# Substitutions in a Nanobody against a Polymerase Beta-Type Nucleotidyltransferase Domain

## The target surface and the starting design

The surface covered by the binder was a shallow, mixed face of a bacterial protein, the polymerase beta nucleotidyltransferase domain-containing protein. Acidic side chains clustered on one side of it, and a greasy strand and loop lay on the other. In this enzyme family, such acidic clusters typically hold the metal ions used in nucleotide transfer. The binder was a nanobody, a single antibody domain that reaches its target mainly through three loops, CDR1 to CDR3.

Target sequence: MQIRERDLKILQAIFSRFASVRRVLLFGSRATGTARRASDIDLAVVAPEMSPSEWTELAEQVEESSIIYRIDLVRLDTLPEGTLKEYILREGIPIYQAGES

Starting binder sequence: QVQLVESGGGLVQAGGSLRLSCAASGSISGFKYMGWYRQAPGKQRELVAAISRSGRPLYADSVKGRFTISRDNAKNTVYLQMNSLKPGDTAVYYCNLLLTRRGEQLFYWGQGTQVTVSS

Modelled complex:
């Protein structure tokens, strides 16, 4: 997993502010070990009860963080079968779980 | 409103090559991923390749090293270069666009293009 411990802690703190976030998975090049120096951080969020306005607020807090890398958020629970969902579930690495620190 | 137009499918002998194109019309503001999925008769639709807004590719294991996804930013078009084609690659290939607007995640599909690989 190719993510700085500092950035991981920042992300976990942000996600913990949203009760509707159940789990977050890292996927893409940083999960597979193929990330370049300036690679984006790809995150898949499991939040089945999250409203569109809460999702927008989460995305805003992530963007306003001190993390210098671009962070792409995808909502996993709304992805249909036969899409990116199966790839993320197979290749993703858990980085946050509600009720854990 | 977004429309996806695919082209480039067809019949090819095993070992051959094809290049698929998918052009998005309309606004793609909030774009996350664009890519290709395929469905063979009697099978579930599966990811083939996708490319992120920043240009990073994702590939299914079955196509790594043989297929290359690329994007033309000026044209909102993605391409799938398919080399060393095998009969098992025979399927309908669908273009897909994933974007987010007003906190909603939206999925757009093309109509599909047939790829047939003969032995």
């Amino acid at each position: 997993m190719q993510i700085r411990e500092r950035d991981l802690k920042i992300l976990q703190a942000i996600f913990s502010r949203f009760a509707s976030v159940r789990r977050v998975l890292l996927f893409g090049s940083r999960a597979t070990g193929t990330a370049r120096r300036a690679s984006d951080i790809d995150l898949a969020v499991v939040a089945p009860e999250m409203s569109p306005s809460e999702w927008t607020e989460l995305a805003e807090q992530v963007e306003e963080s001190s993390i210098i890398y671009r962070i792409d958020l995808v909502r996993l629970d709304t992805l249909p079968e036969g899409t990116l969902k199966e790839y993320i579930l197979r290749e993703g690495i858990p980085i946050y779980q509600a009720g854990e620190s | 409103q977004v429309q996806l137009v695919e082209s480039g499918g067809g019949l090819v002998q095993a070992g051959g090559s094809l290049r698929l194109s998918c052009a998005a019309s309309g606004s793609i503001s909030g774009f996350k991923y664009m890519g290709w999925y395929r469905q063979a008769p009697g099978k579930q639709r599966e990811l083939v390749a996708a490319i992120s807004r920043s240009g990073r590719p994702l590939y299914a294991d079955s196509v790594k090293g043989r297929f290359t996804i690329s994007r033309d930013n000026a044209k909102n078009t993605v391409y799938l270069q398919m080399n060393s084609l095998k009969p098992g690659d025979t399927a309908v290939y669908y273009c897909n666009l994933l974007l987010t607007r007003r906190g909603e995640q939206l999925f757009y599909w093309g109509q599909g293009t047939q790829v047939t690989v003969s032995s």

Residues were numbered sequentially along each chain, not by an antibody scheme. Structures and outcomes alike were computed rather than measured, so any effect on binding described here may be wrong.

On the target, the acidic patch comprised D40, D42 and D72. Beside it, F27, V74, L79, P80 and L84 offered hydrophobic surface, while T78 and the exposed backbone of R75 offered polar partners. P52 and T56 formed a helical edge, and Y87 lay on another helix.

In the starting design, R56 of CDR2 formed salt bridges with all three aspartates, and S54 hydrogen-bonded to D40. Y33 of CDR1 lay against F27, V74 and L84. From CDR3, L98 and F107 covered the hydrophobic loop, and Q105 hydrogen-bonded to T78 and the backbone of R75. Framework residue R45 reached the backbone of G82, and L47 and L58 rested on Y87.

Each mutant below was compared with the template, meaning the best design up to that point.

## L98Y

The first substitution, L98Y, was in CDR3. The original leucine made hydrophobic contact with target residues V74 and L79.

For binding to the target, L98Y was predicted to be beneficial, and it was carried into the template. Y98 kept both hydrophobic contacts and added a hydrogen bond from its side chain to the backbone of R75. Q105 gave up its own hydrogen bonds to R75 and T78, though it now lay against T78. The likely gain was that tyrosine joined a greasy ring to a polar hydroxyl where the target offered partners for both.

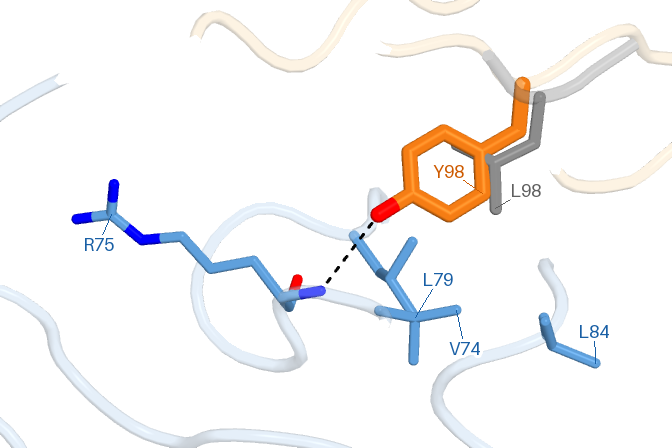
Close-up of L98Y, with the old side chain in gray, the new one in orange and target residues V74, R75, L79 and L84 in blue. These views use one predicted model apiece and draw its polar contacts as dashes; the discussion ignores those that don't recur across predictions.

## F107Y

The next mutant carried F107Y, also in CDR3. F107 touched T78, L79 and P80 of the target through its aromatic ring.

Predicted binding strength for the F107Y variant was lower than for the template, which stayed as it was. Y107 hydrogen-bonded to T78, both to its side chain and to its backbone, and still covered L79 and P80, but its ring no longer lay against T78. The contacts do not clearly explain the loss, since polar interactions were gained as one nonpolar contact went.

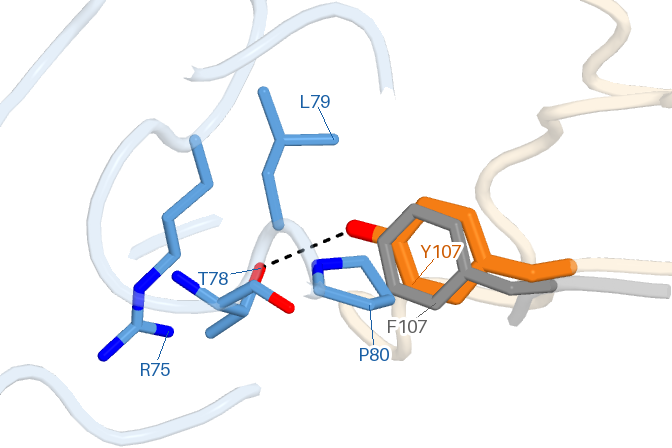
Close-up of F107Y with target residues R75, T78, L79 and P80.

## R56P

R56P replaced the CDR2 arginine that formed a salt bridge with target residue D42 in the template.

The binder with R56P was predicted to bind the target far less avidly than the template, so the substitution was dropped. P56 touched only S29, and the whole binder shifted in the model. Q105 regained its hydrogen bonds to T78 and the backbone of R75, but Y98 lost its bond to R75, Y33 left V74 and E104 left P52. The probable cause was the loss of a positive charge facing an acidic patch, which proline cannot replace.

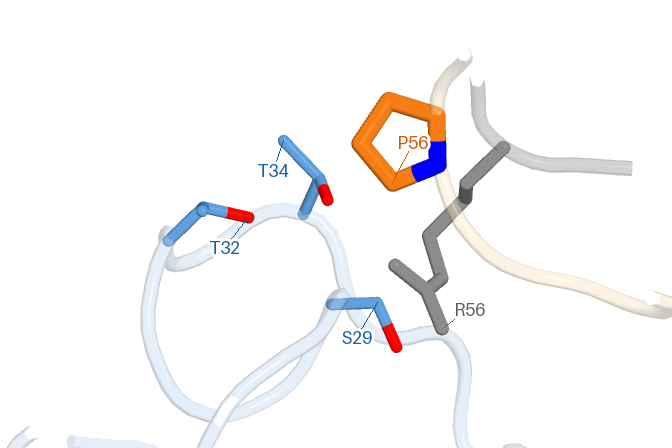
Close-up of R56P, the old binder laid onto the new pose, with target residues S29, T32 and T34.

## R102H

In R102H, the change fell at the tip of CDR3. R102 had only slight contact with P52 and T56 on the target's helical edge.

For binding to the target, R102H was predicted to be harmful, and the template was kept. H102 made no lasting contact. Elsewhere, Q105 regained its hydrogen bonds and F107 reached T83, while Y98 lost its bond to the backbone of R75, Y33 its contact with V74 and E104 its contact with P52. With so little contact at position 102 to begin with, the model gives no firm local reason for the result.

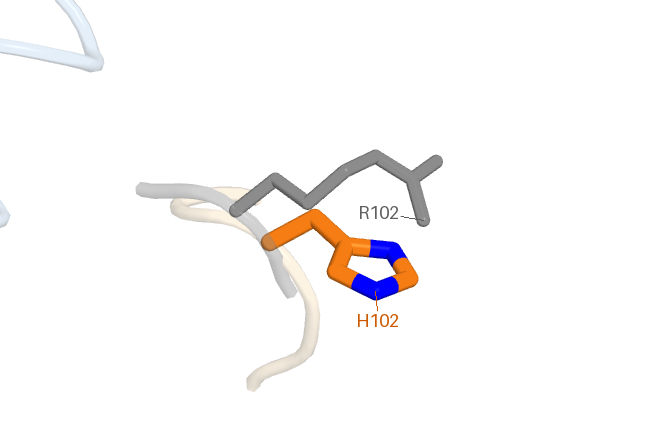
Close-up of R102H, with no target residue close enough to be drawn.

## Y98F

Y98F returned to the position changed in the first mutant. Y98 lay against V74 and L79 and hydrogen-bonded to the backbone of R75; phenylalanine has the same ring without the hydroxyl.

Binding strength for the Y98F variant was predicted to be lower than for the template, and Y98 was retained. F98 still covered V74 and L79, but the hydrogen bond to R75 was gone. Q105 took up bonds to R75 and T78, while Y33 lost V74 and E104 lost P52. Because the two side chains differ only in the hydroxyl, its loss is the likely reason.

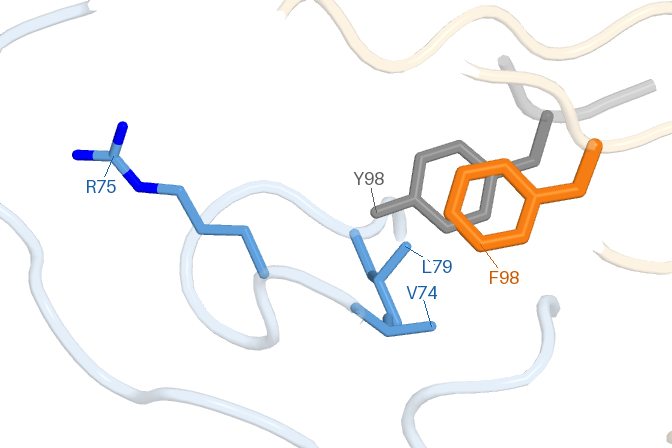
Close-up of Y98F with target residues V74, R75 and L79.

## R56H

R56H tested a second replacement for the CDR2 arginine, whose salt bridge with D42 remained in the template.

The binder with R56H was expected to bind the target less avidly than the template, and R56 stayed. H56 turned to G28 and the backbone of S29, making contact with the first and a hydrogen bond to the second. The salt bridge disappeared, as did the hydrogen bond between S54 and D40 and the contact between Y33 and V74. Histidine is shorter than arginine and often uncharged, so it probably answered the acidic patch poorly.

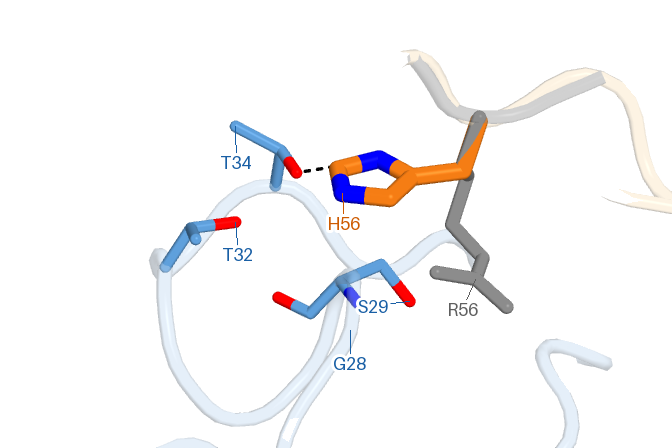
Close-up of R56H, the old binder laid onto the new pose, with target residues G28, S29, T32 and T34.

## Y33W/Y59F

This mutant joined two substitutions, Y33W in CDR1 and Y59F in CDR2. Y33 lay against F27, V74 and L84 of the target, whereas Y59 only grazed Y87.

For binding to the target, Y33W/Y59F was predicted to be beneficial, and both substitutions entered the template. W33 kept F27 and L84, gave up V74 and formed a hydrogen bond to D72. F59 touched Y87 as slightly as before. A larger aromatic ring that also offers a polar group plausibly suited a site where hydrophobic residues border an aspartate, but the pair was never separated, so neither substitution can be credited alone.

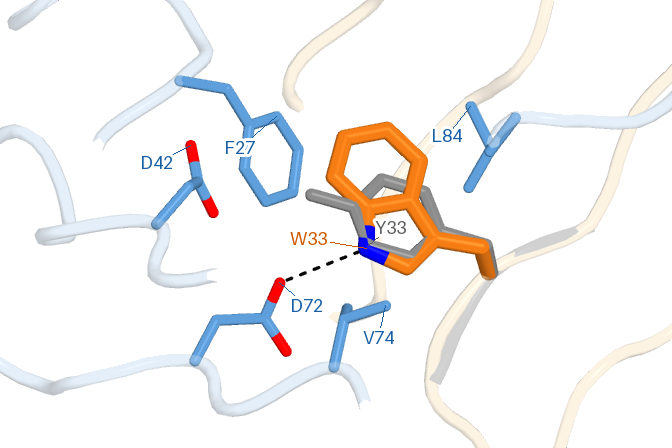
Close-up of Y33W with target residues F27, D42, D72, V74 and L84.

## R56I

R56I placed a branched hydrophobic side chain in CDR2. In the new template, R56 lay along D40 and formed salt bridges with D40 and D42.

Predicted binding strength for the R56I variant was far lower than for the template, which did not change. The model could not place I56 reliably, so no new contacts can be assigned to it. Isoleucine carries no charge, and the loss of arginine's attraction to the aspartates probably weighed heavily.

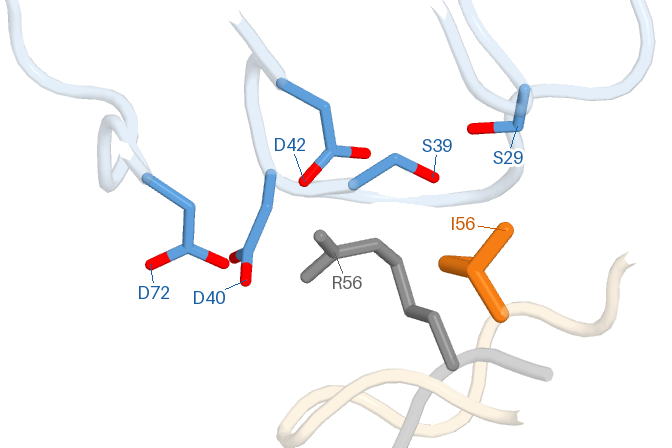
Close-up of R56I with target residues S29, S39, D40, D42 and D72.

## S54G/Y98F

S54G and Y98F were introduced together. S54 hydrogen-bonded to D40, and Y98 combined its contacts with V74 and L79 with a hydrogen bond to the backbone of R75.

The binder with S54G/Y98F was predicted to bind the target far less avidly than the template, and neither substitution was kept. G54 had no lasting contact, F98 retained only its hydrophobic ones, and the binder moved as a whole. W33 lost its bond to D72, R45 its bond to the backbone of E81 and L58 its contact with F27, although Q105 regained its hydrogen bonds and F107 reached T83. Both substitutions removed a polar group that had a partner, which fits the loss without dividing it between them.

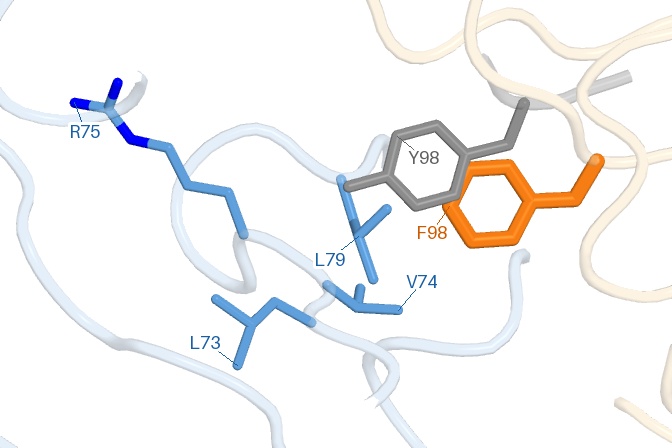
Close-up of Y98F in the S54G/Y98F mutant, with target residues L73, V74, R75 and L79.

## K32M

K32M altered CDR1 next to W33. K32 formed a salt bridge with D72 and hydrogen-bonded to the backbone of L73.

For binding to the target, K32M was predicted to be very harmful, and K32 was retained. M32 lay against D72 but could not pair with its charge. R53 formed a salt bridge with D72 instead, yet W33 lost its hydrogen bond there and R45 lost its bonds to the backbone of E81 and G82. Placing a neutral, greasy side chain against an aspartate was the likely fault.

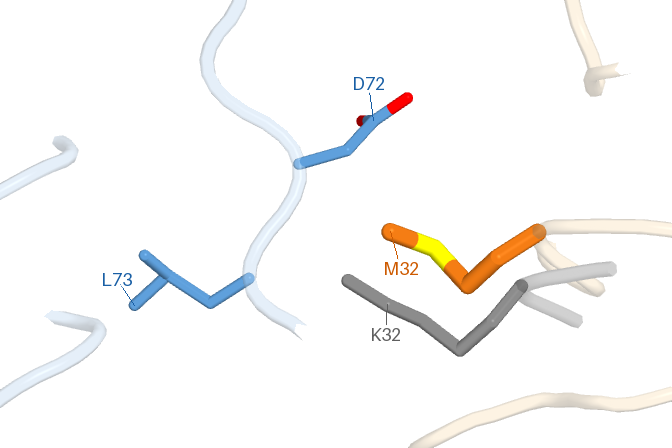
Close-up of K32M with target residues D72 and L73.

## T100M

T100M lengthened a CDR3 side chain that only skimmed W55 on the target.

Binding strength for the T100M variant was predicted to be lower than for the template, so T100 stayed. M100 made fuller contact with W55, L58 reached G28, and Q105 hydrogen-bonded to T78 and the backbone of R75. Against this, Q105 and F107 both lost their nonpolar contact with T78. The changes point in both directions and do not settle why the mutant fared worse.

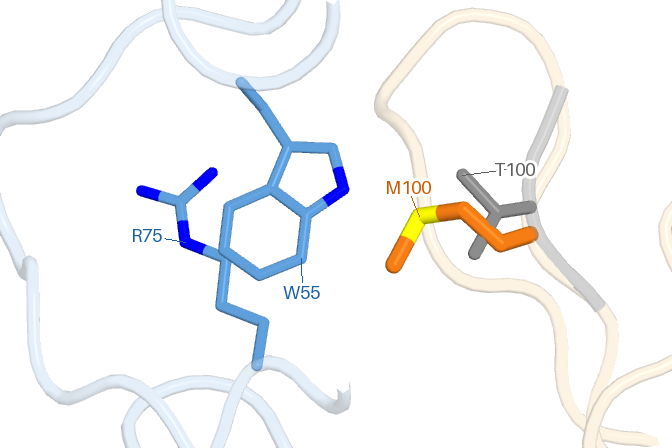
Close-up of T100M with target residues W55 and R75.

## F107I

F107I exchanged an aromatic ring for a smaller, branched side chain. F107 covered T78, L79 and P80.

The binder with F107I was expected to bind the target far less avidly than the template, and F107 was kept. I107 still touched L79 and P80 but not T78, and R45 lost its hydrogen bonds to the backbone of E81 and G82. Isoleucine probably offered too little surface to replace the flat ring.

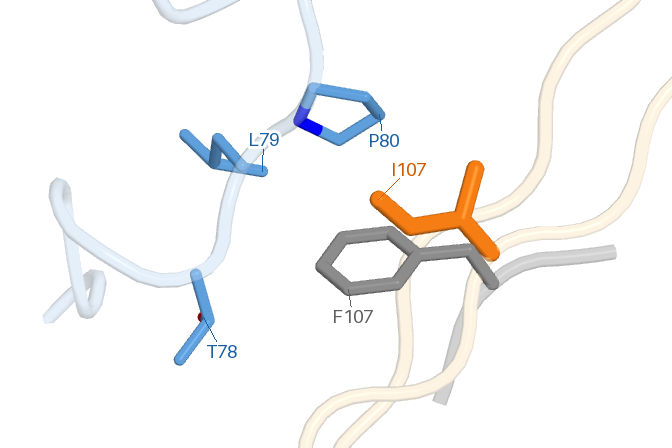
Close-up of F107I with target residues T78, L79 and P80.

## F107Y in the W33/F59 template

F107Y was tested again, now alongside W33 and F59. As before, F107 lay against T78, L79 and P80.

For binding to the target, F107Y was this time predicted to be beneficial, and it joined the template. Y107 kept all three contacts of the phenylalanine and added hydrogen bonds to the T78 side chain and to the backbone of T78 and L79. Only the contact between Q105 and T78 was lost. In the earlier test the ring had left T78; here the hydroxyl's polar contacts apparently came without that cost. Which feature of the changed template made the difference was not isolated.

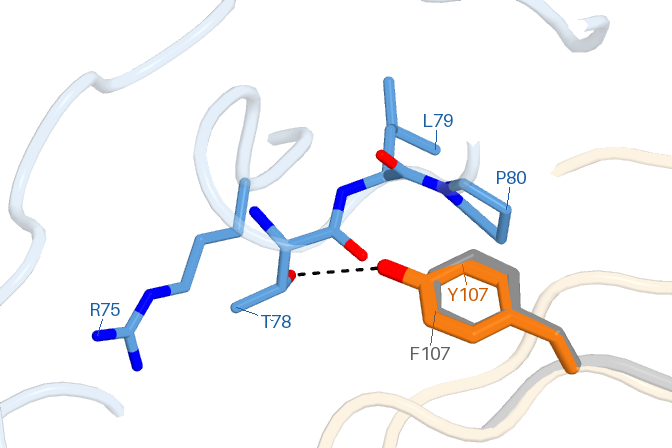
Close-up of F107Y in the later template, with target residues R75, T78, L79 and P80.

## K32Y/S54D

K32Y and S54D changed CDR1 and CDR2 together. K32 paired with D72 and reached the backbone of L73, while S54 hydrogen-bonded to D40.

Predicted binding strength for the K32Y/S54D variant was far lower than for the template, which remained in place. Y32 made no lasting contact. D54 hydrogen-bonded to the backbone of D40 but also sat near that residue's negative charge. F31 gained contact with R70, I71 and D72, while R45 lost E81, L58 lost F27 and Y98 lost its bond to R75. Together, the substitutions removed a positive charge and added a negative one beside an acidic patch, a poor match whichever mattered more.

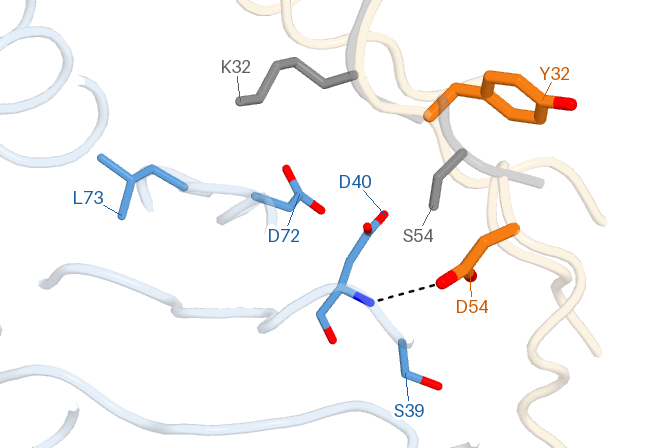
Close-up of K32Y/S54D with target residues S39, D40, D72 and L73.

## S54K/R56S

S54K and R56S, both in CDR2, moved the positive charge two positions along the chain. S54 hydrogen-bonded to D40; R56 formed a salt bridge with D42, hydrogen-bonded to S29 and S39, and lay against S39 and D40.

The binder with S54K/R56S was predicted to bind the target less avidly than the template, and both original residues stayed. K54 lay against D40 without a modelled salt bridge, and S56 made no lasting contact. The relocated charge apparently did not make up for the arginine's network, though the two effects cannot be separated.

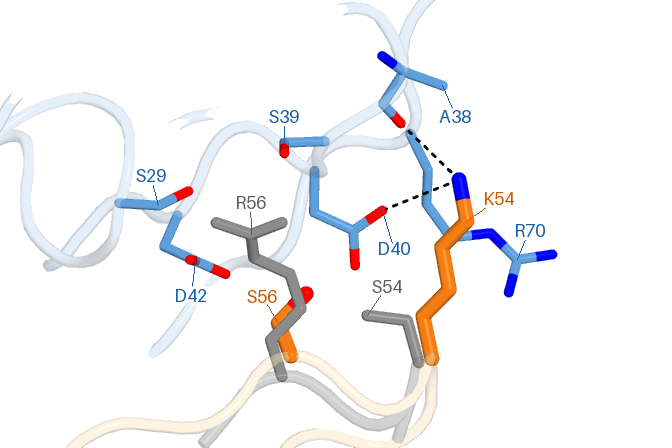
Close-up of S54K/R56S with target residues S29, A38, S39, D40, D42 and R70.

## G103T

G103T added a side chain to a CDR3 glycine whose own backbone hydrogen-bonded to T56 on the target's helical edge.

For binding to the target, G103T was predicted to be very harmful, and the glycine was kept. T103 only brushed P52 and T56, and the backbone hydrogen bond was lost. R45 also lost its bonds to E81 and G82, and L58 its contact with F27. The added bulk probably disturbed a close approach that glycine allowed.

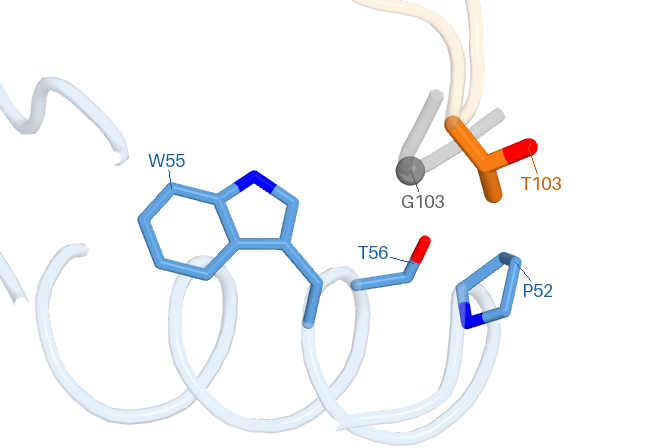
Close-up of G103T with target residues P52, W55 and T56.

## W33Y/G103Y

W33Y and G103Y were combined. W33 covered F27 and L84 and hydrogen-bonded to D72, and the backbone of G103 was bonded to T56.

Binding strength for the W33Y/G103Y variant was predicted to be far lower than for the template, and neither substitution was adopted. The model placed neither new tyrosine with confidence, so their contacts cannot be described. A bulky side chain in place of G103 may have been poorly tolerated, but the share due to W33Y is unknown.

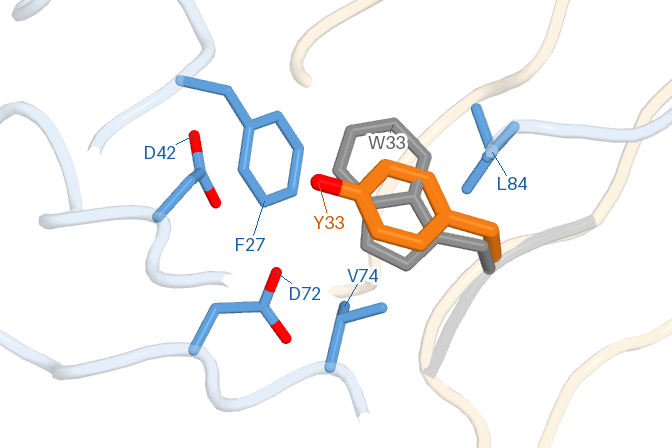
Close-up of W33Y in the W33Y/G103Y mutant, laid onto the earlier design's pose, with target residues F27, D42, D72, V74 and L84.

## Y98L/Y107H

Y98L and Y107H changed two CDR3 tyrosines at once. Y98 covered V74 and L79 and bonded to the backbone of R75; Y107 covered T78, L79 and P80 and hydrogen-bonded to T78 and the backbone of L79.

The binder with Y98L/Y107H was expected to bind the target far less avidly than the template, which therefore stood. L98 touched only L79, and H107 only P80. Q105 regained its bonds to T78 and the backbone of R75, but R45 lost its bond to E81. The likely reason was the joint loss of two tyrosines that each combined ring contact with hydrogen bonding.

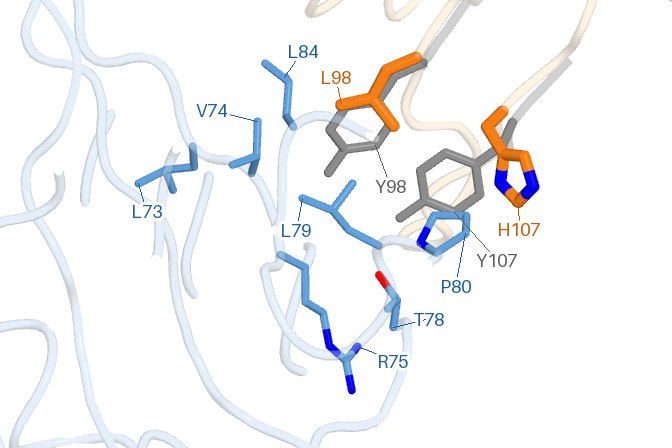
Close-up of Y98L/Y107H with target residues L73, V74, R75, T78, L79, P80 and L84.

## The best design

The best design overall was the mutant that added F107Y to the W33/F59 template. It differed from the starting binder by Y33W, Y59F, L98Y and F107Y, and its predicted binding was far stronger.

Final binder sequence: QVQLVESGGGLVQAGGSLRLSCAASGSISGFKWMGWYRQAPGKQRELVAAISRSGRPLFADSVKGRFTISRDNAKNTVYLQMNSLKPGDTAVYYCNLYLTRRGEQLYYWGQGTQVTVSS

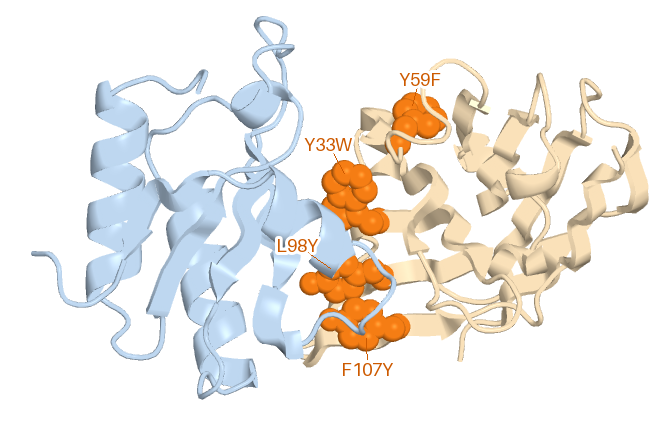
The whole final complex, with the target in pale blue, the binder in pale orange and the side chains that differ from the start as orange spheres.

## What this target wants from a binder

The predictions favor positive charge against the acidic patch. At position 56, arginine outperformed proline, histidine and isoleucine, each tested alone, and serine did no better when paired with S54K. At position 32, lysine was favored over methionine, and tyrosine also failed, though alongside S54D. A small polar residue at 54 looked suitable for D40, but glycine, aspartate and lysine were tried there only in combination.

Facing the hydrophobic strand and loop, the predictions favor aromatic side chains with a polar group. Tyrosine at 98 was preferred to leucine and phenylalanine, apparently because it covered V74 and L79 while bonding to the backbone of R75. Tyrosine at 107 was favored only after W33 and F59 were present; isoleucine there was strongly disfavored, and histidine failed together with Y98L. Tryptophan at 33 suited F27, L84 and D72 in the model, but its benefit was never separated from that of F59.

Near T56, glycine at 103 appeared worth preserving, since threonine was strongly disfavored and tyrosine failed in a pair. T100 and R102 also seemed best left alone, although their contacts did not explain why.

The predictions therefore advise against neutral side chains in place of R56 or K32, negative charge beside D40, bulk at G103, and trading the hydroxyl of Y98 for purely hydrophobic contact. They also suggest retesting a substitution when its surroundings change, as F107Y showed.